Mutating an antibody Fv against a bacterial fibronectin type-III domain-containing protein

Target: MHRIPMLLAAVALLALTANGCSDSASTSSAPDEDLTPPTAPVNLSISVKDDQVTVAWRENSELDLAGYRVYRTVNEQDMALADTSDHARFVDTIEQSGLFNLAYRISALDESGNESALSIAVEVTVDTGEPIIASGLDD

Starting Fv: VH: EVQLQQSGAELVRPGASVKLSCKASGYNVTGLNIHWVKQTPVHGLEWIGAINLEIGALVYNQKFKGKATLTADISSTTAYMELRSLTSEDSAVYFCISDYNDSPIDYWGQGTTLTVSS VL: DIVMTQSPSSLAVSAGEKVTLSCKSSQSLHDGEDDENELAWYQQKPGLSPTLLIYWASTRHSGVPDRFTGSGSGTDFTLTITSVQAEDLAVYYCKQSYDYWTFGGGTKLEIK

Predicted starting complex, target first:
């Protein structure tokens, strides 16, 4: 199934009366490829439990939405693509012990491969536990 | 019984920094956010950003990134906003506002007047 | 960026009159997941902080008098005061919370 019916309805509205490939009643003036990217994700929120960071945002409404890209900055490192998500939610498990300054930005992707602008950043500092330090005093 | 108590009025020189405080009394910190808003006659009400007092999560309006720094002391349930490199354009009333995650209800502090004067 | 436009910028009315304040957003504020409009109204009396009157476009906050009514959806919202009282002298702001926060420019209400 190439497209979900709900996505087709929003694509038709989003594509400036340009029809999707399924709407022959429109005298389609839309280009064969929709080059209009989705809107940037908005209203990011963040929660932390143990070593897990959950980032959530407001779901994009475009009918041709394919998912999201999650970009992350760790401490002073450059921002990098951390993962993708099919939903307006991402769980980041921090496997290393330590204190981490994290920043997240999200982009949306449509089925044509257009990527939205990045969201504004949400930032958090997480402490996943202290490194294990051997005690020399008892030995 | 919940209260937001903001620090008193400030008169500062251009180029200085100032740190404003907002103490939340009677709040449960679980899911508690403190937002900051600037009010001027010219621009009205402008959202600066927010800090979650439970976990320290931060979000800034891009217009204020680099100007404002939000921090918190979770043990005293107090939020802070530092404004750097002050100019006369930073003269305003600054409000802190409390809300909880997933709640549309908010409460405003009394405001702090900042005057930047040569 | 969501732009919030309020009208009129100011008005003066006699006590007991009905007033209608307009707030328009540059895009829909309707959240399909919760079926709520992310629009709030605030009252700021002279020298005081804003206080919440209405949230979710039409829900009165606790303690707000019945004469204050919020309505509208999507992009067009209205605050109605059905019998204005002297104590209603204030600036009224709308705020969207669909994409963080943006405020309208405010409407100043004066009582003749």
């Amino acid at each position: 199934m190439h497209r979900i019916p709900m996505l087709l309805a929003a694509v038709a509205l989003l594509a400036l009366t340009a029809n999707g490939c399924s709407d022959s009643a429109s005298t389609s003036s839309a280009p064969d490829e929709d080059l209009t990217p989705p809107t940037a994700p908005v209203n990011l929120s963040i929660s932390v439990k143990d070593d897990q960071v959950t980032v959530a945002w407001r779901e994009n409404s475009e009918l041709d939405l394919a998912g999201y890209r999650v970009y992350r900055t760790v401490n002073e490192q450059d921002m990098a693509l951390a993962d993708t998500s099919d939903h307006a939610r991402f769980v980041d498990t921090i496997e290393q012990s330590g204190l981490f300054n994290l920043a997240y930005r999200i982009s949306a992707l449509d089925e044509s491969g257009n990527e939205s602008a990045l969201s504004i950043a949400v930032e958090v500092t997480v402490d996943t536990g202290e490194p294990i330090i051997a005690s020399g005093l008892d030995d | 019984e919940v209260q937001l108590q903001q620090s008193g009025a400030e008169l500062v020189r251009p180029g200085a920094s100032v740190k404003l405080s907002c103490k939340a009394s009677g709040y449960n910190v679980t899911g508690l956010n403190i937002h900051w808003v600037k009010q001027t006659p010219v621009h009205g009400l402008e959202w600066i950003g927010a800090i979650n007092l439970e976990i320290g999560a931060l979000v800034y309006n891009q217009k204020f990134k680099g100007k404002a720094t939000l921090t918190a002391d979770i043990s005293s349930t107090t939020a802070y906003m530092e404004l750097r490199s002050l100019t006369s354009e930073d003269s305003a009333v600054y409000f802190c506002i409390s809300d909880y995650n997933d709640s549309p209800i908010d409460y405003w502090g009394q405001g702090t007047t900042l005057t930047v004067s040569s | 960026d969501i732009v919030m436009t309020q009208s009129p910028s100011s008005l003066a009315v006699s006590a007991g009159e009905k007033v209608t304040l307009s707030c328009k957003s540059s895009q829909s504020l309707h959240d399909g997941e919760d079926d709520e409009n992310e629009l709030a109204w605030y009252q700021q009396k002279p020298g005081l902080s804003p206080t919440l009157l209405i949230y979710w476009a039409s829900t009165r906050h606790s303690g707000v008098p019945d004469r204050f009514t919020g309505s509208g959806s999507g992009t067009d919202f209205t605050l109605t005061i059905t019998s204005v009282q002297a104590e209603d002298l204030a600036v009224y702001y709308c705020k969207q919370s669909y994409d963080y926060w943006t405020f309208g420019g405010g409407t100043k209400l004066e009582i003749k």

The site on this fibronectin type-III domain-containing protein spans two strand segments, Ser45 to Val48 and Val122 to Thr125, and neighbouring loops that include Val42 to Leu44, Arg58 and Ile120. VH CDR-H2 lies against the strands, while VL CDR-L1 and CDR-L3 meet the loops. Numbering is sequential along each chain; binder residues are marked VH or VL, and unmarked residues are the target's. All structures and effects on binding here are computed, not measured.

Trial 1 makes VL p.Tyr98Arg in CDR-L3, and predicted binding moves sharply downward from the starting design. The tyrosine packs against Arg58 and hydrogen-bonds to it through its backbone. Arginine keeps both contacts in a shifted pose but puts two positive charges close together, a likely cost.

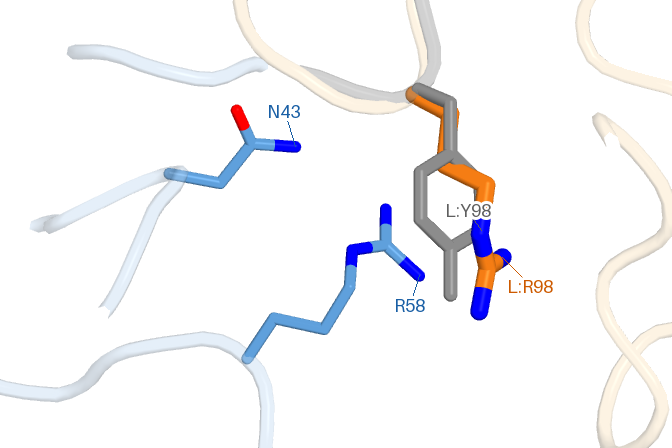
VL p.Tyr98Arg by Asn43 and Arg58, with the old binder laid onto the new pose (old side chain gray, new orange, target residues blue). Dashes in these pictures mark polar contacts in a single prediction; the description keeps to bonds found in a majority of the models.

Trial 2 is VL p.Asp99Asn, also in CDR-L3. Verdict: predicted to destabilize binding. Both side chains rest on Val42, and the shifted pose adds a salt bridge from VH Asp102 to Arg3. The contacts do not explain the decline.

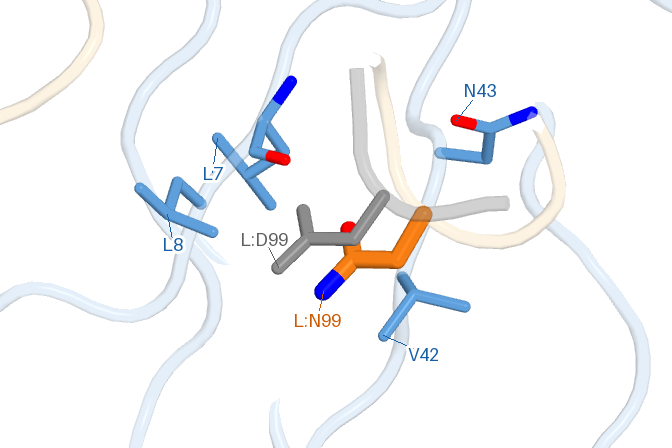
VL p.Asp99Asn near Val42 and Asn43.

Trial 3 pairs VH p.Asn52Gln with VH p.Leu58Phe in CDR-H2, giving a better predicted binder that becomes the current lead. The asparagine has no steady contact, whereas the longer glutamine reaches the backbone of Ile46. VH Phe58 keeps the backbone-to-backbone hydrogen bond with Glu123 and adds packing against it, although the pose shifts and VH Lys65 loses its salt bridge there. Either mutation could be responsible.

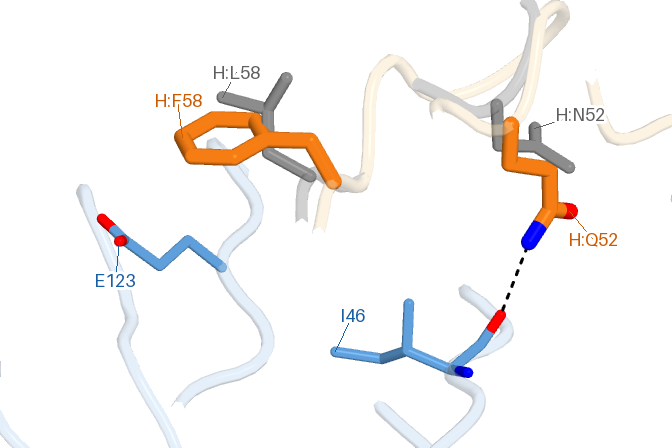
VH p.Leu58Phe and VH p.Asn52Gln with Ile46 and Glu123.

Trial 4 scores VL p.Glu38Asp, in CDR-L1, with VL p.Tyr98Leu. Verdict: a large predicted loss. The shorter aspartate retains the salt bridge to Arg58 but no longer packs against it. Leucine preserves the tyrosine's backbone bonds to Asn43 and Arg58 and still leans on Arg58. The pose moves, and this pair alone cannot apportion the loss.

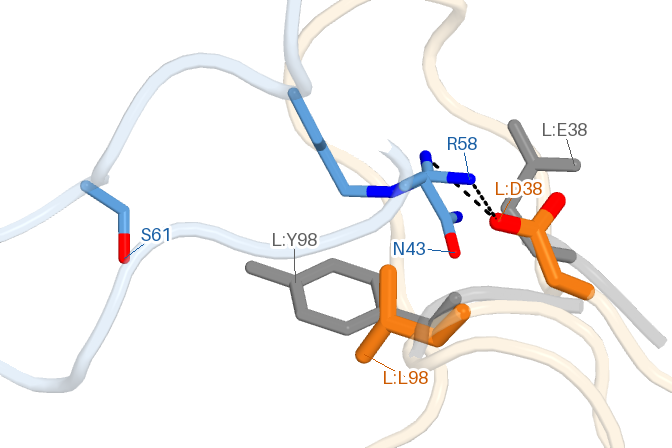
VL p.Tyr98Leu and VL p.Glu38Asp near Asn43, Arg58 and Ser61.

Trial 5 introduces VL p.Tyr98Leu alone, and the result is a steep decline in predicted binding. This mutation is therefore damaging by itself, though the same contacts persist. A flat aromatic ring may support the guanidinium group of Arg58 in a way that a branched aliphatic side chain cannot.

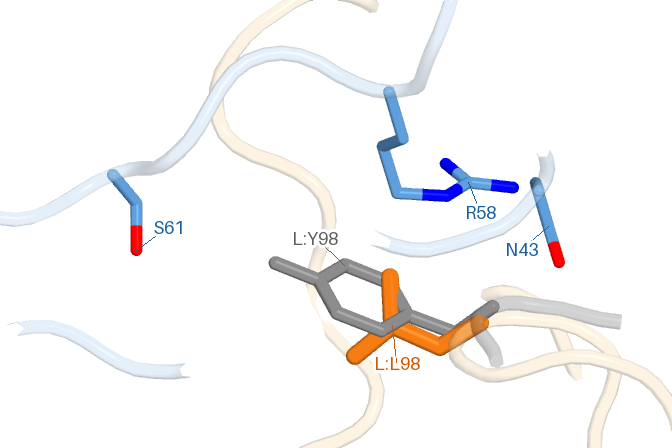
VL p.Tyr98Leu near Asn43, Arg58 and Ser61.

Trial 6 computes VL p.Asp99Ala against the current lead; the outcome is positive for predicted binding, and the mutation is carried forward. Alanine still packs on Val42, while a few contacts elsewhere disappear. Since asparagine fared worse here, removing the charge seems insufficient. A small nonpolar group probably suits the hydrophobic valine better than either polar one.

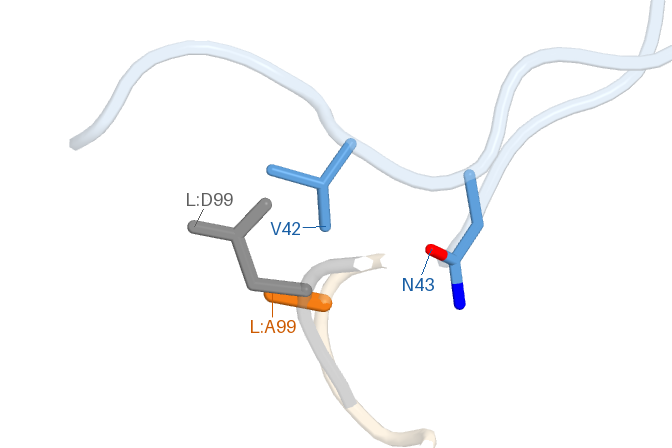
VL p.Asp99Ala beside Val42 and Asn43.

Trial 7 combines VH p.Gln52Tyr, VH p.Ile55Tyr and VH p.Phe58Lys, and modelled binding moves downward. VH Tyr52 trades the Ile46 backbone bond for one to Leu44 and packs on Ser45. VH Tyr55 touches Ser47 and Val48 instead of Ile46 and Ser47. VH Lys58 keeps the backbone bond to Glu123 without packing, and VH Lys65 regains its salt bridge. Loosening the hold on Ile46 may be the cost, but no mutation is isolated.

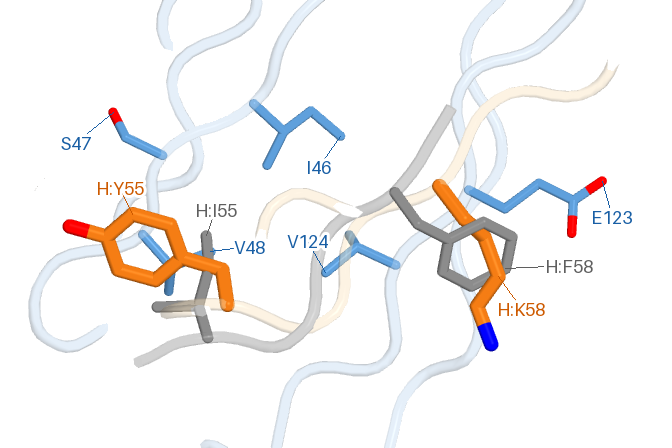
VH p.Ile55Tyr and VH p.Phe58Lys along Ile46, Ser47, Val48, Glu123 and Val124.

Trial 8 is VL p.Tyr100Ile in CDR-L3. Verdict: strongly destabilizing for predicted binding. The tyrosine covers Val42, Asn43 and Ile120 and hydrogen-bonds with Asn43 and Leu44. Isoleucine only grazes Ile120, and in the shifted pose VL Ser97 and VL Tyr98 lose their bonds to Asn43. A broad ring apparently anchors this loop.

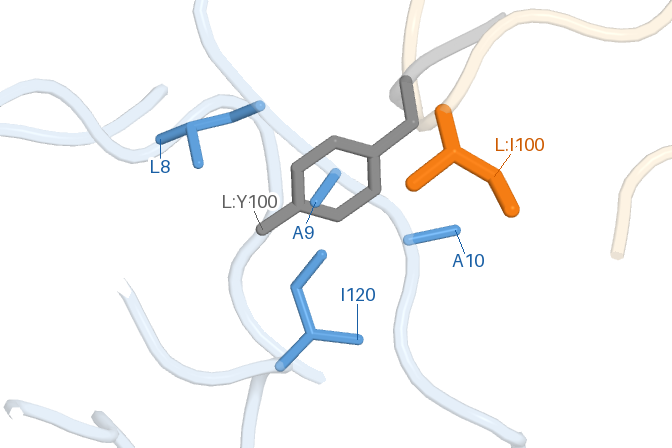
VL p.Tyr100Ile with Leu8, Ala9, Ala10 and Ile120, the old binder laid onto the new pose.

Trial 9, VL p.Glu38Ile with VL p.Ala99Asp, is predicted to bind worse than the current lead. Isoleucine gives up the glutamate's salt bridge and scarcely reaches Arg58. Aspartate returns to Val42, undoing the mutation of trial 6. Both plausibly contribute, so the value of the salt bridge remains uncertain.

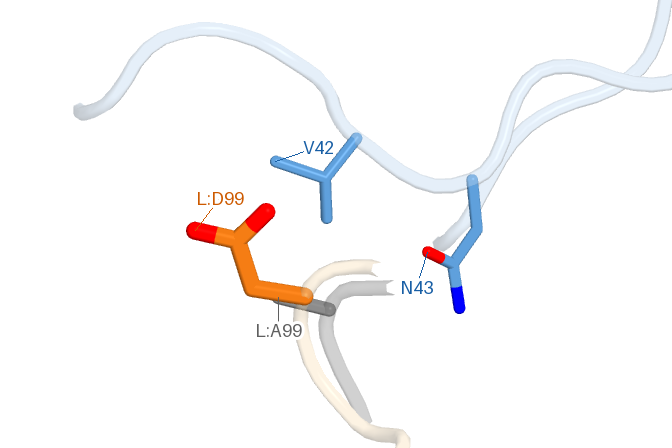
VL p.Ala99Asp beside Val42 and Asn43.

Trial 10 scores VL p.Tyr100Arg. Verdict: a large predicted loss. The model cannot place this variant with confidence, so its contacts are unknown. A flexible, charged side chain is probably a poor substitute for a ring lying across Val42 and Ile120.

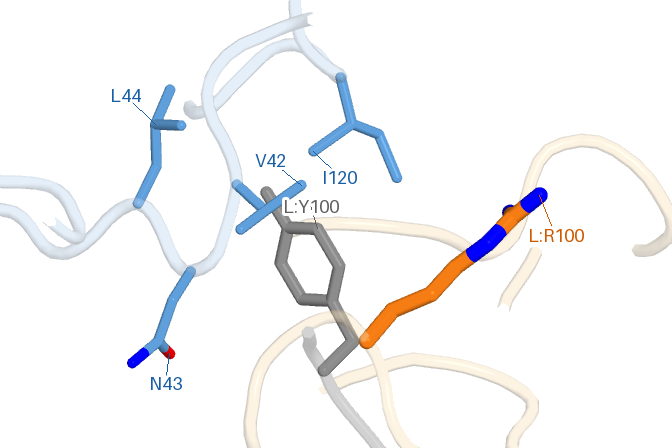
VL p.Tyr100Arg with Val42, Asn43, Leu44 and Ile120.

Trial 11 introduces VL p.Asp31Trp, in CDR-L1, with VL p.Tyr98Glu, and predicted binding declines steeply. Tryptophan exchanges the salt bridge to Arg58 for packing along Arg58 to Ser61 and a hydrogen bond to Ser61. VL Glu98 forms its own salt bridge to Arg58 but loses the backbone bond to it, and VL Glu38 loses its bridge as the pose shifts. The result fits a need for the ring at VL 98, though the tryptophan may share the blame.

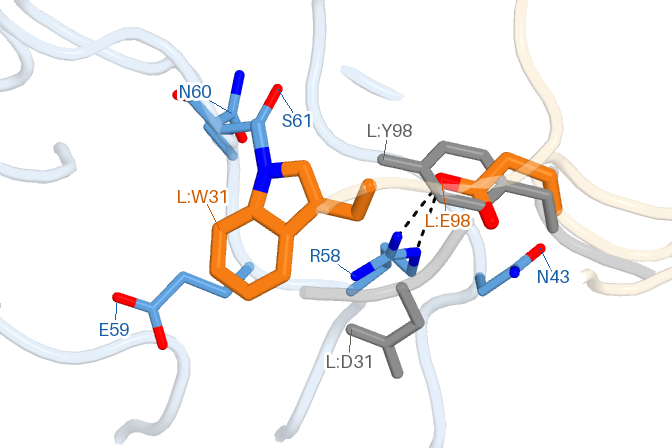
VL p.Tyr98Glu and VL p.Asp31Trp with Asn43 and Arg58 to Ser61.

Trial 12 computes VH p.Phe58Arg, VL p.Gly32Lys and VL p.Tyr100Trp together; the outcome is positive for predicted binding, and all three enter the current lead. VH Arg58 keeps the phenylalanine's backbone bond and packing with Glu123 and adds a salt bridge, as does framework VH Lys65. VL Lys32 in CDR-L1 just brushes Ser61 and Leu63, where glycine has no steady contact. VL Trp100 gives up the tyrosine's bonds to the Asn43 and Leu44 backbone but extends its packing to Leu44. Charge pairing and the larger ring are plausible contributors, neither tested alone.

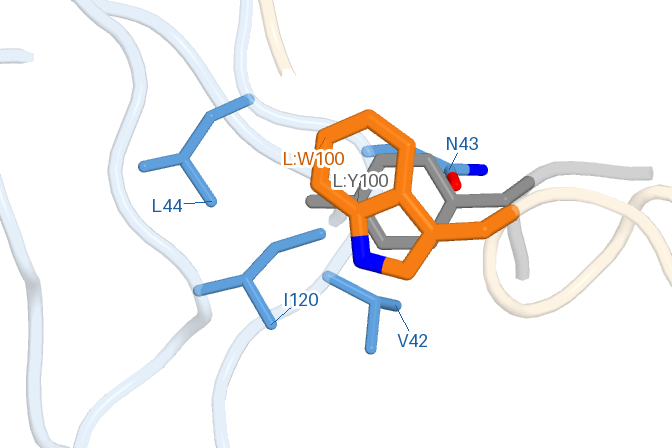
VL p.Tyr100Trp with Val42, Asn43, Leu44 and Ile120.

Trial 13 makes VL p.Asp31Gln, and modelled binding moves neither up nor down to any clear degree, so the current lead stays. Glutamine replaces the salt bridge to Arg58 with packing. That charge appears dispensable, perhaps because VL Glu38 also pairs with Arg58.

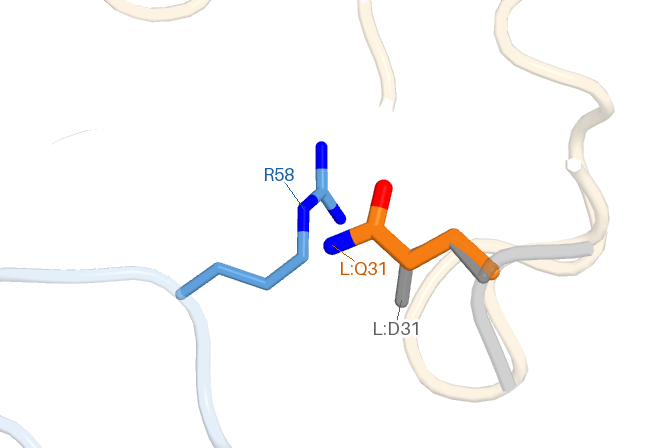
VL p.Asp31Gln beside Arg58.

Trial 14 is VH p.Gln52Arg with VH p.Arg58Glu. Verdict: predicted to destabilize binding greatly. No reliable pose emerges. The mutations remove the glutamine that bonds to Ile46 and put an acid where arginine pairs with Glu123. Repulsion is a reasonable guess, but the two effects cannot be separated.

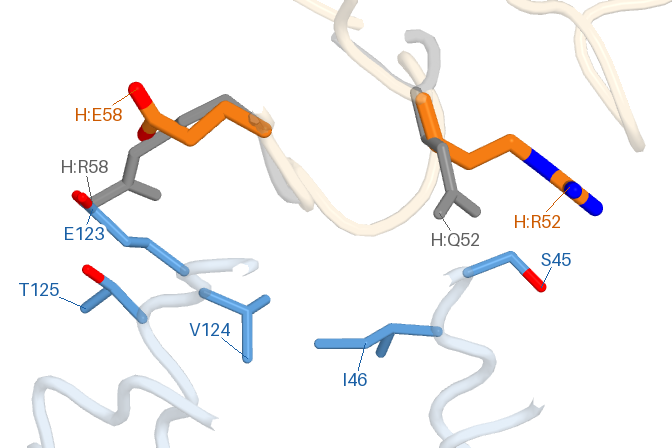
VH p.Arg58Glu and VH p.Gln52Arg laid onto the earlier pose, with Ser45, Ile46 and Glu123 to Thr125.

The best design comes from trial 12 and carries VH p.Asn52Gln, VH p.Leu58Arg, VL p.Gly32Lys, VL p.Asp99Ala and VL p.Tyr100Trp. It is predicted to bind far better than the start, with a confidently modelled interface.

Final Fv: VH: EVQLQQSGAELVRPGASVKLSCKASGYNVTGLNIHWVKQTPVHGLEWIGAIQLEIGARVYNQKFKGKATLTADISSTTAYMELRSLTSEDSAVYFCISDYNDSPIDYWGQGTTLTVSS VL: DIVMTQSPSSLAVSAGEKVTLSCKSSQSLHDKEDDENELAWYQQKPGLSPTLLIYWASTRHSGVPDRFTGSGSGTDFTLTITSVQAEDLAVYYCKQSYAWWTFGGGTKLEIK

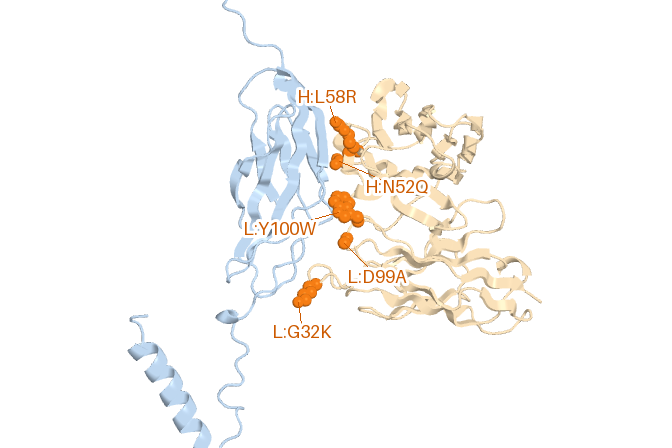
The whole final complex, target pale blue and binder pale orange, with side chains that differ from the start as orange spheres.

On the target's loops, the predictions favor tyrosine at VL 98 against Arg58, a small nonpolar residue at VL 99 on Val42, and a large aromatic at VL 100 across Val42 to Leu44 and Ile120. Arg58 also pairs with VL Glu38, which seems worth keeping, while VL 31 tolerates neutral glutamine. On the strands, with less certainty because these mutations came in groups, they favor VH Gln52 reaching the Ile46 backbone, VH Ile55 packing on Ile46, and VH Arg58 joining VH Lys65 at Glu123. They argue against aliphatic or charged replacements for either CDR-L3 ring, against aspartate or asparagine at VL 99, and probably against an acid facing Glu123.